# Reading a nanobody interface on LscR

The target is LscR, or possibly one domain of it: MQTTGSHGMNEILDQLRKEFATPCPSLSAVRERYFSHLSNDRNLLRKINAGRIDLKVSRTGGSRQGHPFVYLHDLAKYLSAIVTNRAA

The starting nanobody is: QVQLQESGGGLVQPGGSLRLSCAASGDFDSAIAVGWYRQAPGHQRELVAVKALSGFIFYTESVKGRFTISRDNARKMVYLQMNSLKPEDTAVYYCNARRQIYGGGKITYYDYWGQGTQVTVSS

Structure prediction before any mutation:
């Protein structure tokens, strides 16, 4: 059930829900859609782990050996930060 | 530093179209997002459209299907094509560019704004 909004994050999350068939797409699916300039998941993970991309990545089974995926609410937080709605 | 200058605003009848242009100078190519915001009298500035370098595009619900944002890095231009204009679209429209700087283990965002261009939709 969707909660009432903040200044655009709920709208971004609604758009993401229409674009992905699952609330938790694989890292690969997210990369192909929104990080297509990065040729593989290893490059994306390297940037995330270095703190250059502020995106939370989850793993199946909660372990480092699990397959990486991204909750849409975490992707929405990232996209909201890079697209800003602040006025000076 | 990025400097932005909007043009293309004006008076138009309901149902009409306008194309806003935003000329950029300085370090525009590295901007992680470009966007258009608008401010009507007595209201806060609100997001209209944004295009991230990564390919993410977002439109506020009231303009979706009517407005199109685009970016031309070679010409250092940002555009907003506005179709099927309504009186509620009346506002000053501002171009925005957002840069990201990584340093000291953290990300800092810098926003650059144009001066604005007036769009008035009335009969």
């Amino acid at each position: 059930m969707q909660t009432t909004g903040s200044h655009g994050m709920n709208e971004i999350l609604d758009q993401l829900r229409k674009e992905f068939a699952t609330p938790c797409p694989s890292l690969s699916a997210v990369r192909e859609r929104y990080f297509s300039h990065l040729s593989n998941d290893r490059n994306l993970l390297r940037k995330i782990n270095a703190g250059r991309i502020d995106l939370k990545v989850s793993r199946t089974g909660g372990s480092r050996q699990g397959h990486p995926f991204v909750y849409l609410h975490d992707l929405a937080k990232y996209l909201s930060a890079i697209v800003t709605n602040r006025a000076a | 530093q990025v400097q932005l200058q909007e043009s293309g605003g004006g008076l138009v009848q309901p149902g009409g179209s306008l194309r806003l242009s935003c000329a950029a100078s300085g370090d525009f190519d590295s901007a992680i997002a470009v966007g258009w915001y608008r401010q009507a009298p007595g209201h806060q500035r609100e997001l209209v459209a944004v295009k991230a370098l990564s390919g993410f595009i977002f439109y506020t619900e009231s303009v979706k299907g009517r407005f199109t944002i685009s970016r031309d890095n070679a010409r250092k231009m940002v555009y907003l094509q506005m179709n099927s204009l309504k009186p509620e679209d009346t506002a000053v429209y501002y171009c925005n560019a957002r840069r990201q700087i990584y340093g000291g283990g953290k990300i800092t965002y810098y926003d650059y704004w144009g001066q604005g261009t007036q769009v008035t939709v009335s009969s």

Residues are numbered sequentially along each chain, without an antibody numbering scheme, and belong to the nanobody unless marked as the target's. All structures and outcomes here are computed predictions, not measurements.

The site spans several helices and their adjoining loops. The nanobody's CDR2 loop meets target Ile12, Gln15, Tyr34, Leu79 and Val83. CDR3 runs from target Ala81, Ile82 and Thr84 across to target Ala50, Gly51 and Arg52, while CDR1 also contacts target Ile82. Each mutant is made from, and compared with, the best design so far, initially the starting sequence.

## The helical face around target Ile12 and Ile82

Phe56Pro/Arg98Gln is predicted to weaken binding sharply, and the model cannot place the mutant reliably. In CDR2, Phe56 lies against target Ile12, Tyr34 and Leu79. In CDR3, Arg98 hydrogen-bonds to target Thr84 and the backbone of target Ala81. Proline removes the aromatic ring and constrains the loop, while glutamine shortens the reach, so either could be responsible.

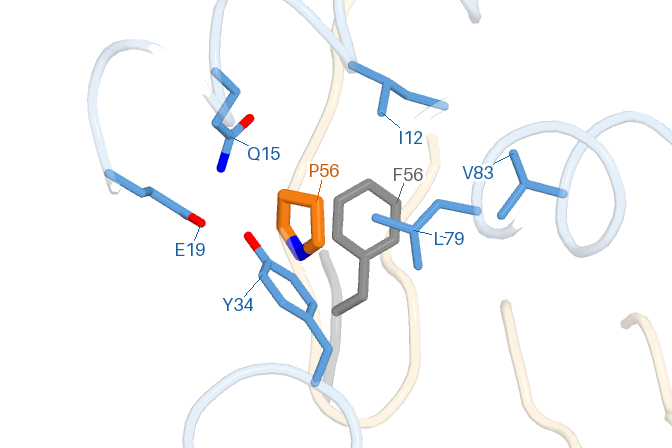
Phe56Pro near target Ile12, Tyr34 and Leu79, with the old side chain gray, the new one orange and target residues blue. Only one of the repeated predictions is pictured each time, with dashes for its possible hydrogen bonds; the text goes by what most predictions agree on, which may be fewer bonds.

With Phe58Leu/Tyr109Phe, the modelled interface improves, and both mutations are carried forward. Leu58 in CDR2 keeps the contact with target Ile12 but leaves target Glu11. Phe109 in CDR3 covers target Ala81 and Ile82, as tyrosine did. Elsewhere, Phe56 gains target Gln15, and Arg98 bonds to the backbone of target Thr84 as framework Tyr37 lets go. Both new side chains suit nonpolar partners, but their contributions cannot be separated.

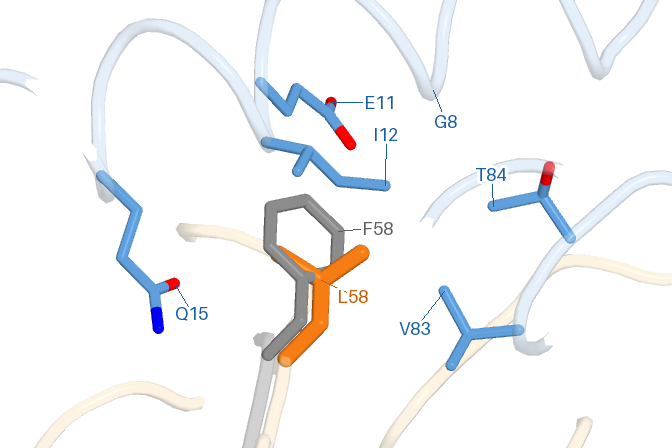
Phe58Leu beside target Glu11, Ile12 and Gln15.

Phe109Ala scores below the best design so far. Alanine has no lasting contact with the target, leaving target Ala81 and Ile82 without the ring that covered them. This single mutation suggests that position 109 needs enough bulk to reach the helix.

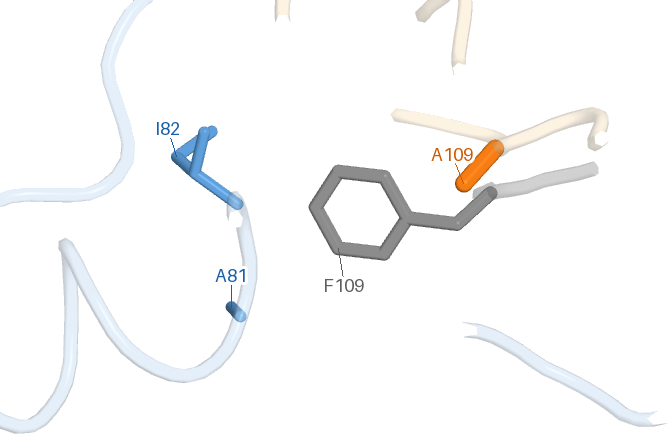
Phe109Ala opposite target Ala81 and Ile82.

The modelled interface deteriorates badly with Arg98Ile/Tyr102Trp, leaving no dependable binding geometry. Isoleucine cannot make Arg98's side-chain hydrogen bonds to the backbone of target Ala81 and Thr84. At CDR3 position 102, tryptophan replaces a tyrosine that bonds to the backbone of target Ala50 and rests against target Gly51 and Arg52. Lost bonds and added bulk are both plausible causes.

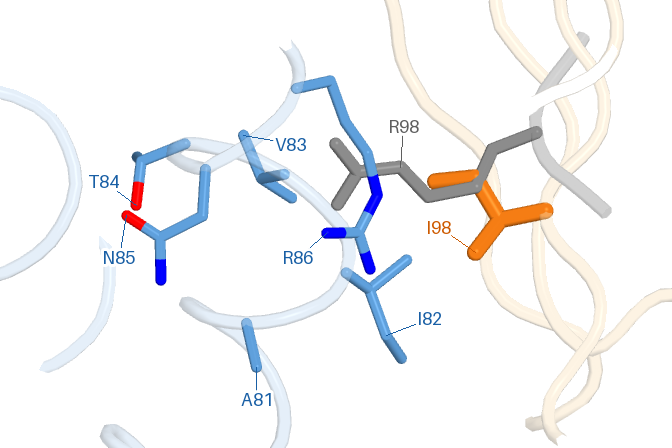
Arg98Ile near target Ala81, Ile82, Thr84 and Arg86.

Ile32Gly/Ile57Ser/Leu58Tyr is predicted to diminish binding greatly, and its placement is uncertain. Glycine removes the CDR1 side chain that meets target Ile82, and tyrosine brings a larger, more polar group to target Ile12. Ile57 bonds to target Gln15 through its backbone, which serine could in principle also do. No single culprit emerges.

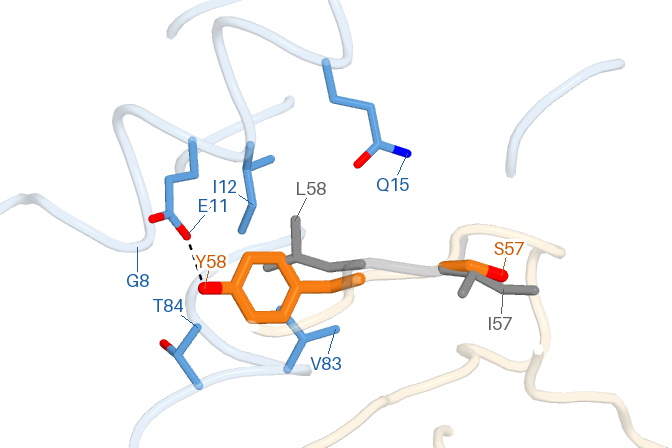
Leu58Tyr and Ile57Ser near target Glu11, Ile12 and Gln15.

Asp111Glu scores about level with the best design so far and is not kept. The CDR3 aspartate only grazes target Asn85 and Arg86, and the longer glutamate just brushes target Thr84, while Phe109 slips off target Ala81. Neither acid appears to find a firm partner at this edge.

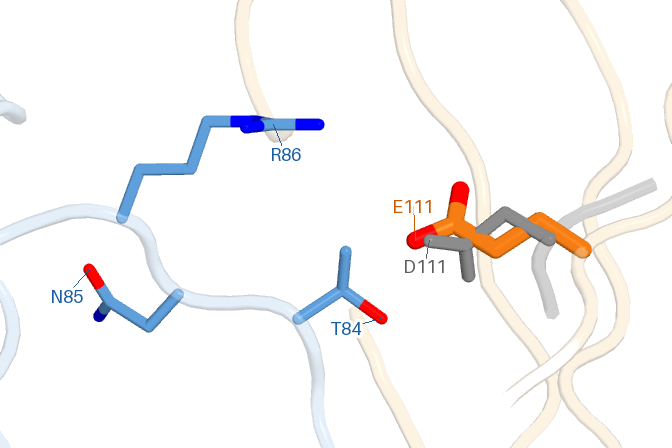
Asp111Glu beside target Thr84, Asn85 and Arg86.

Ala33Leu/Ile57Leu/Phe109Trp scores far below the best design so far, with no trustworthy model of the complex. Ala33 in CDR1 sits at the fringe of target Ile82, which Phe109 also contacts. Enlarging both may crowd that spot, although the change at position 57, beside target Gln15, could contribute too.

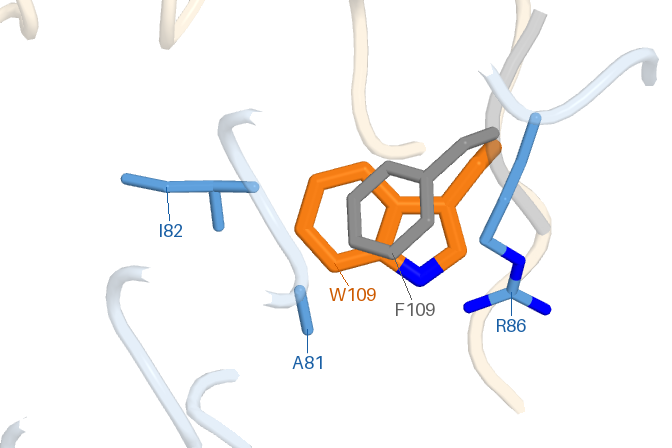
Phe109Trp near target Ala81, Ile82 and Arg86.

Phe56Gly/Leu58Phe is predicted to weaken binding substantially. Phe56 spans target Ile12, Gln15, Tyr34, Leu79 and Val83, whereas glycine retains only a faint contact with target Tyr34. Phe58 regains target Glu11, and Arg98 loses its bond to the backbone of target Thr84. Since the starting design accommodates Phe58, emptying the hydrophobic patch at position 56 is the likelier main cause.

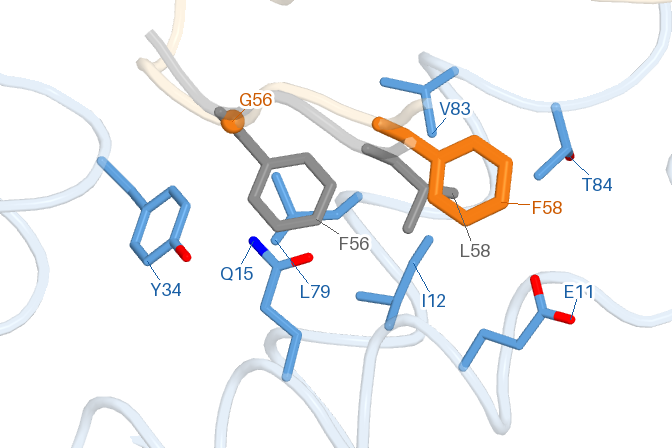
Leu58Phe and Phe56Gly among target Glu11, Ile12, Tyr34, Leu79 and Val83.

## CDR2 and the target loop after Tyr34

Ser54Glu is predicted to boost binding greatly and joins the best design so far. Serine simply rests against target Tyr34. Glutamate lies along target Tyr34, Phe35, Ser36 and His37, hydrogen-bonding to both backbone and side chains of the last two, while its own backbone pairs with that of target Tyr34. Neighbouring Leu53 gains target Tyr34, Phe35 and Tyr78, though Ile57 loses its bond to target Gln15. A carboxylate is a good acceptor for a loop's exposed hydrogen-bond donors, which probably helps draw CDR2 in.

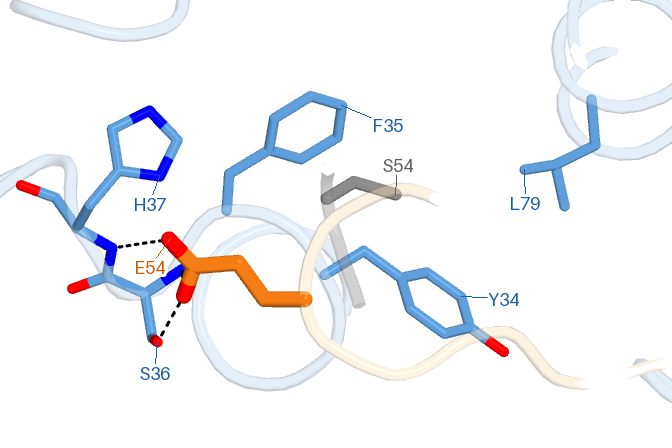
Ser54Glu alongside target Tyr34, Phe35, Ser36 and His37.

With Leu53Gly/Glu54Ser/Ile57Leu, the modelled interface deteriorates. Glycine gives up nearly all of Leu53's contact with target Tyr34, Phe35, Tyr78, Leu79 and Ile82. Serine still bonds to target Ser36 but not to target His37. Leu57 restores the backbone bond to target Gln15, apparently too little to offset these losses.

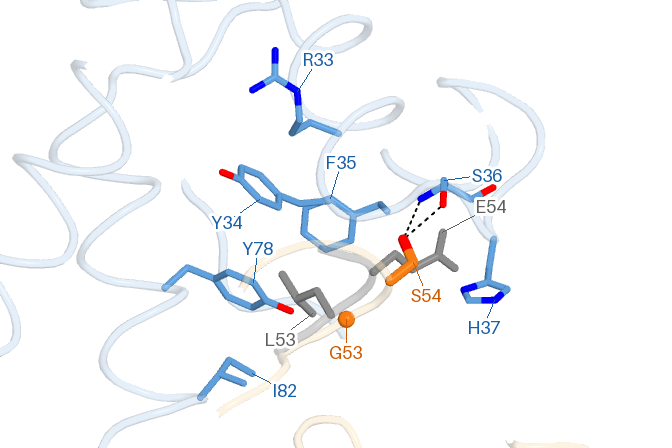
Glu54Ser and Leu53Gly near target Tyr34, Phe35, Ser36, His37 and Tyr78.

Glu54Asn/Leu58Arg/Tyr102Asn is predicted to diminish binding. Asn54 touches target Tyr34 without glutamate's hydrogen bonds, and Leu53 leaves its aromatic partners. Asn102 loses the bond to target Ala50 and only skims target Arg52. Arg58 forms a salt bridge with target Glu11 while staying against target Ile12, but an attractive new charge pair does not guarantee a better interface overall.

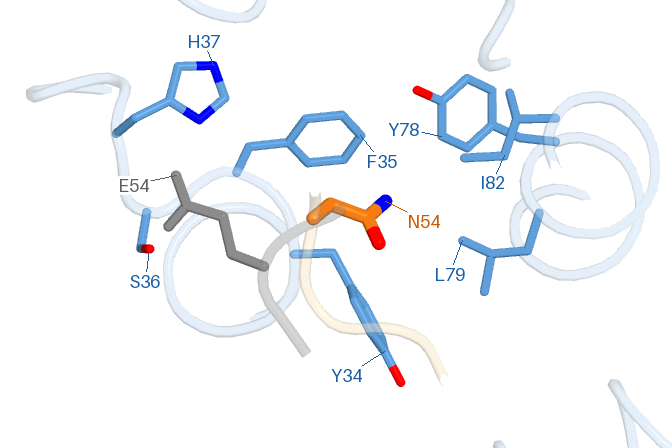
Glu54Asn near target Tyr34, Phe35, Ser36 and His37.

Ala31Ser/Glu54Gly/Arg99Leu scores above the best design so far, and all three mutations are carried forward. Gly54 gives up glutamate's side-chain network but bonds through its own backbone to the backbone and side chain of target Ser36. Leu53 shifts from the target's aromatic residues to target His37, and Ile57 regains its bond to target Gln15. Glycine's flexibility may offer another way to fit this loop. Positions 31 in CDR1 and 99 in CDR3 make no persistent target contact before or after, so contacts cannot explain any share they have in the gain.

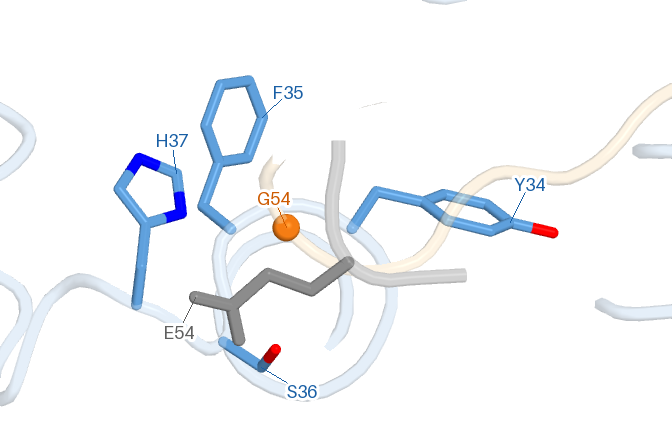
Glu54Gly beside target Tyr34, Phe35, Ser36 and His37.

Gly55Ser/Ile57Leu/Phe109Tyr is predicted to weaken binding. Gly55 in CDR2 lightly touches target Arg33, Tyr34 and Ser36, and serine adds a bond to the backbone of target Arg33. However, Gly54 loses its bonds to target Ser36, and Leu53 moves from target His37 to target Phe35 and Ile82. Leu57 and Tyr109 preserve their predecessors' contacts, so suspicion falls on a rearranged CDR2 turn.

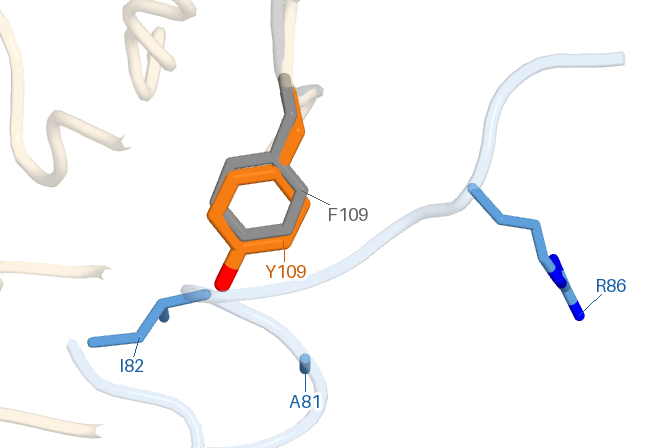
Phe109Tyr near target Ala81, Ile82 and Arg86.

## Around target Ile82 and Val83

Val50Asn/Phe56Gln makes the modelled interface deteriorate severely, and no convincing arrangement of the complex emerges. Val50 in CDR2 contacts target Val83, part of the patch that Phe56 covers. Both replacements are polar amides, probably poor partners for a surface rich in isoleucine, leucine and valine.

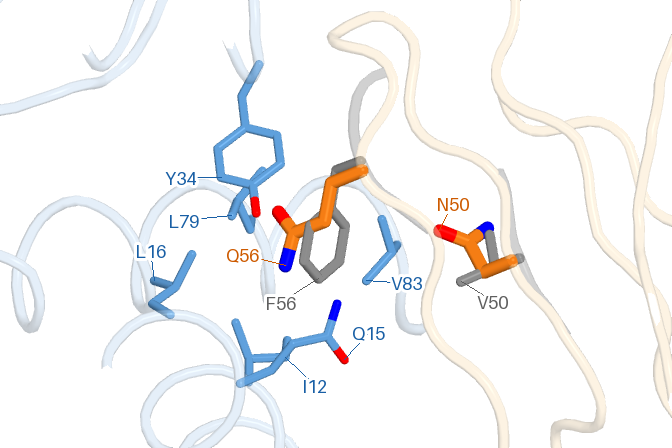
Phe56Gln and Val50Asn, laid onto the earlier design's pose, near target Ile12, Tyr34, Leu79 and Val83.

Ile32Tyr/Asp111Gln scores far below the best design so far and cannot be positioned with confidence. Ile32 sits against target Ile82, where tyrosine may be too large. Asp111 has only a marginal contact with target Asn85, making position 32 the more obvious suspect, although the loss of the acid's charge is not tested separately.

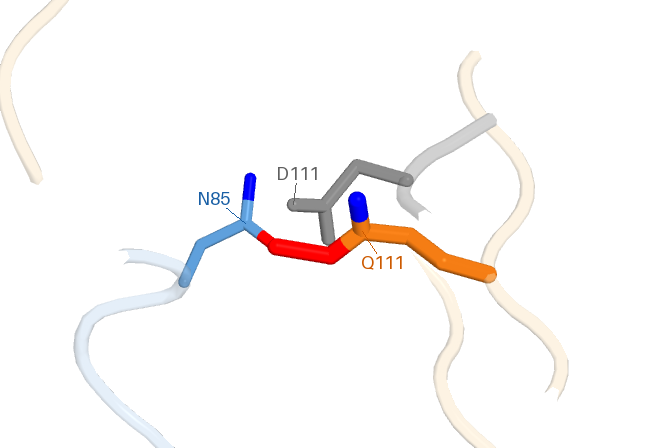
Asp111Gln beside target Asn85.

Phe109Tyr alone leaves predicted binding essentially unchanged and is not adopted. Tyrosine keeps target Ile82 but loses target Ala81. The hydroxyl seems to matter little here, suggesting that the earlier decline with Gly55Ser/Ile57Leu/Phe109Tyr comes mainly from its CDR2 mutations.

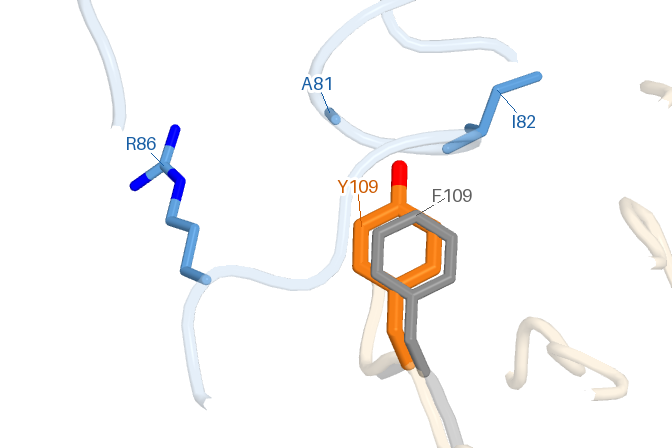
Phe109Tyr opposite target Ala81, Ile82 and Arg86.

## CDR3 and the target loop around Gly51

Tyr102Leu scores about the same as the best design so far, which stays in place. Leucine keeps target Gly51 but loses target Arg52 and the bond to the backbone of target Ala50. Ile107 also leaves target Arg52, while framework Tyr37 and Asn96 pick up target Arg86. Either tyrosine's hydrogen bond is dispensable or those new contacts compensate.

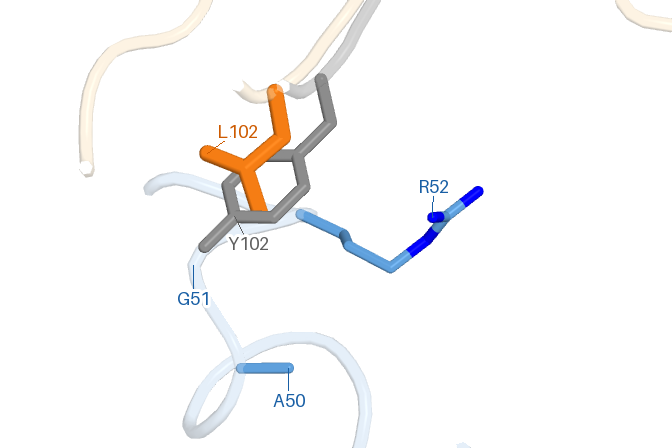
Tyr102Leu beside target Ala50, Gly51 and Arg52.

Gly55Ser/Tyr102Leu is predicted to diminish binding sharply. Leu102 contacts target Gly51 and Arg52 without bonding to target Ala50. Ser55 again bonds to the backbone of target Arg33, and Gly54 again loses target Ser36, this time bonding to target His37. Because Tyr102Leu alone is neutral, Gly55Ser is implicated, at least in this pairing. The turn may need a backbone shape that glycine adopts more easily.

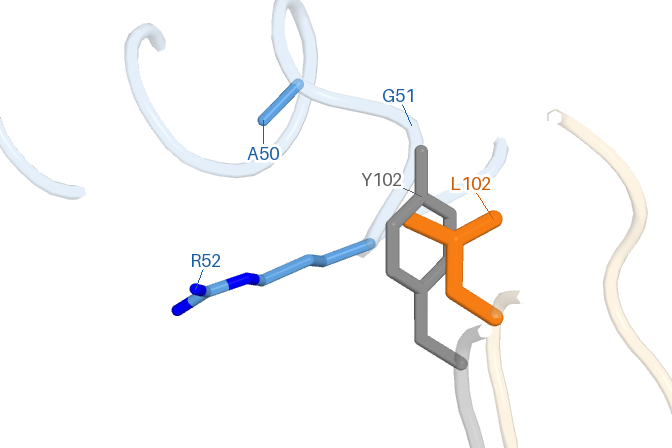
Tyr102Leu near target Ala50, Gly51 and Arg52.

With Ile57Glu/Ile107Arg, the modelled interface holds about steady, and neither mutation is kept. Glu57 preserves the backbone bond to target Gln15. In CDR3, Ile107 contacts only target Arg52, whereas arginine also bonds to the backbone of target Gly51 and forms a salt bridge with target Asp54. Exposed polar contacts compete with water, which may explain the lack of gain, though the two mutations could also offset each other.

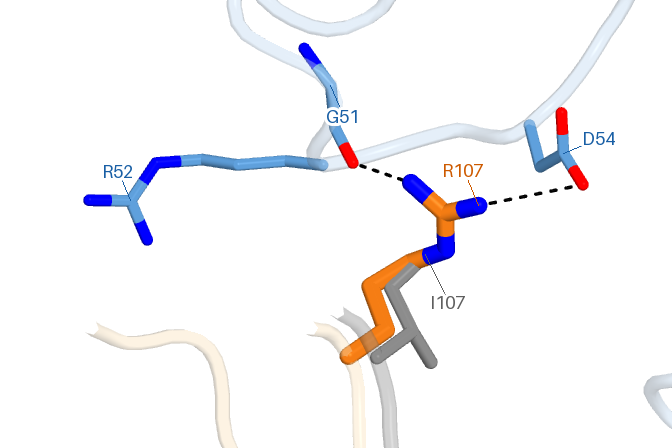
Ile107Arg near target Gly51, Arg52 and Asp54.

## What LscR wants from a binder

The best design overall carries Ala31Ser/Ser54Gly/Phe58Leu/Arg99Leu/Tyr109Phe. It scores far above the starting nanobody, with a confidently predicted interface.

Its sequence is: QVQLQESGGGLVQPGGSLRLSCAASGDFDSSIAVGWYRQAPGHQRELVAVKALGGFILYTESVKGRFTISRDNARKMVYLQMNSLKPEDTAVYYCNARLQIYGGGKITFYDYWGQGTQVTVSS

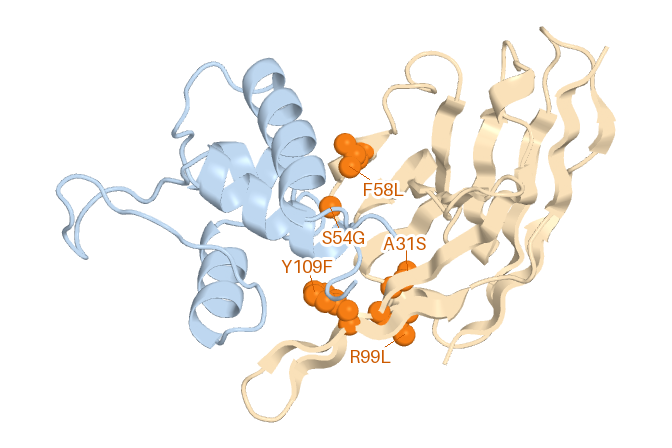
The whole final complex, with the target pale blue, the binder pale orange and side chains that differ from the start shown as orange spheres.

The predictions favor hydrophobic cover for the target's helices: Phe56 across target Ile12, Tyr34, Leu79 and Val83, flanked by Val50 and Leu58. Target Ile82 suits Ile32 and an aromatic ring at position 109, either phenylalanine or tyrosine. Arg98 supplies a long hydrogen-bond donor for the backbone of target Ala81 and Thr84. Much of this evidence comes from combined mutations, so the individual preferences remain inferences.

At the target's Ser36 loop, the predictions favor close hydrogen bonding from position 54, through either a glutamate side chain or, alongside Ser31 and Leu99, a glycine backbone. Leu53 and Gly55 appear worth keeping on either side.

The edges look more tolerant: leucine at 102, glutamate at 111 and the Glu57/Arg107 pair all leave predicted binding about level. The changes to avoid are small or polar replacements at 56, alanine at 109, serine at 55 and, more tentatively, shortening Arg98 or either stripping away or enlarging the side chains around target Ile82.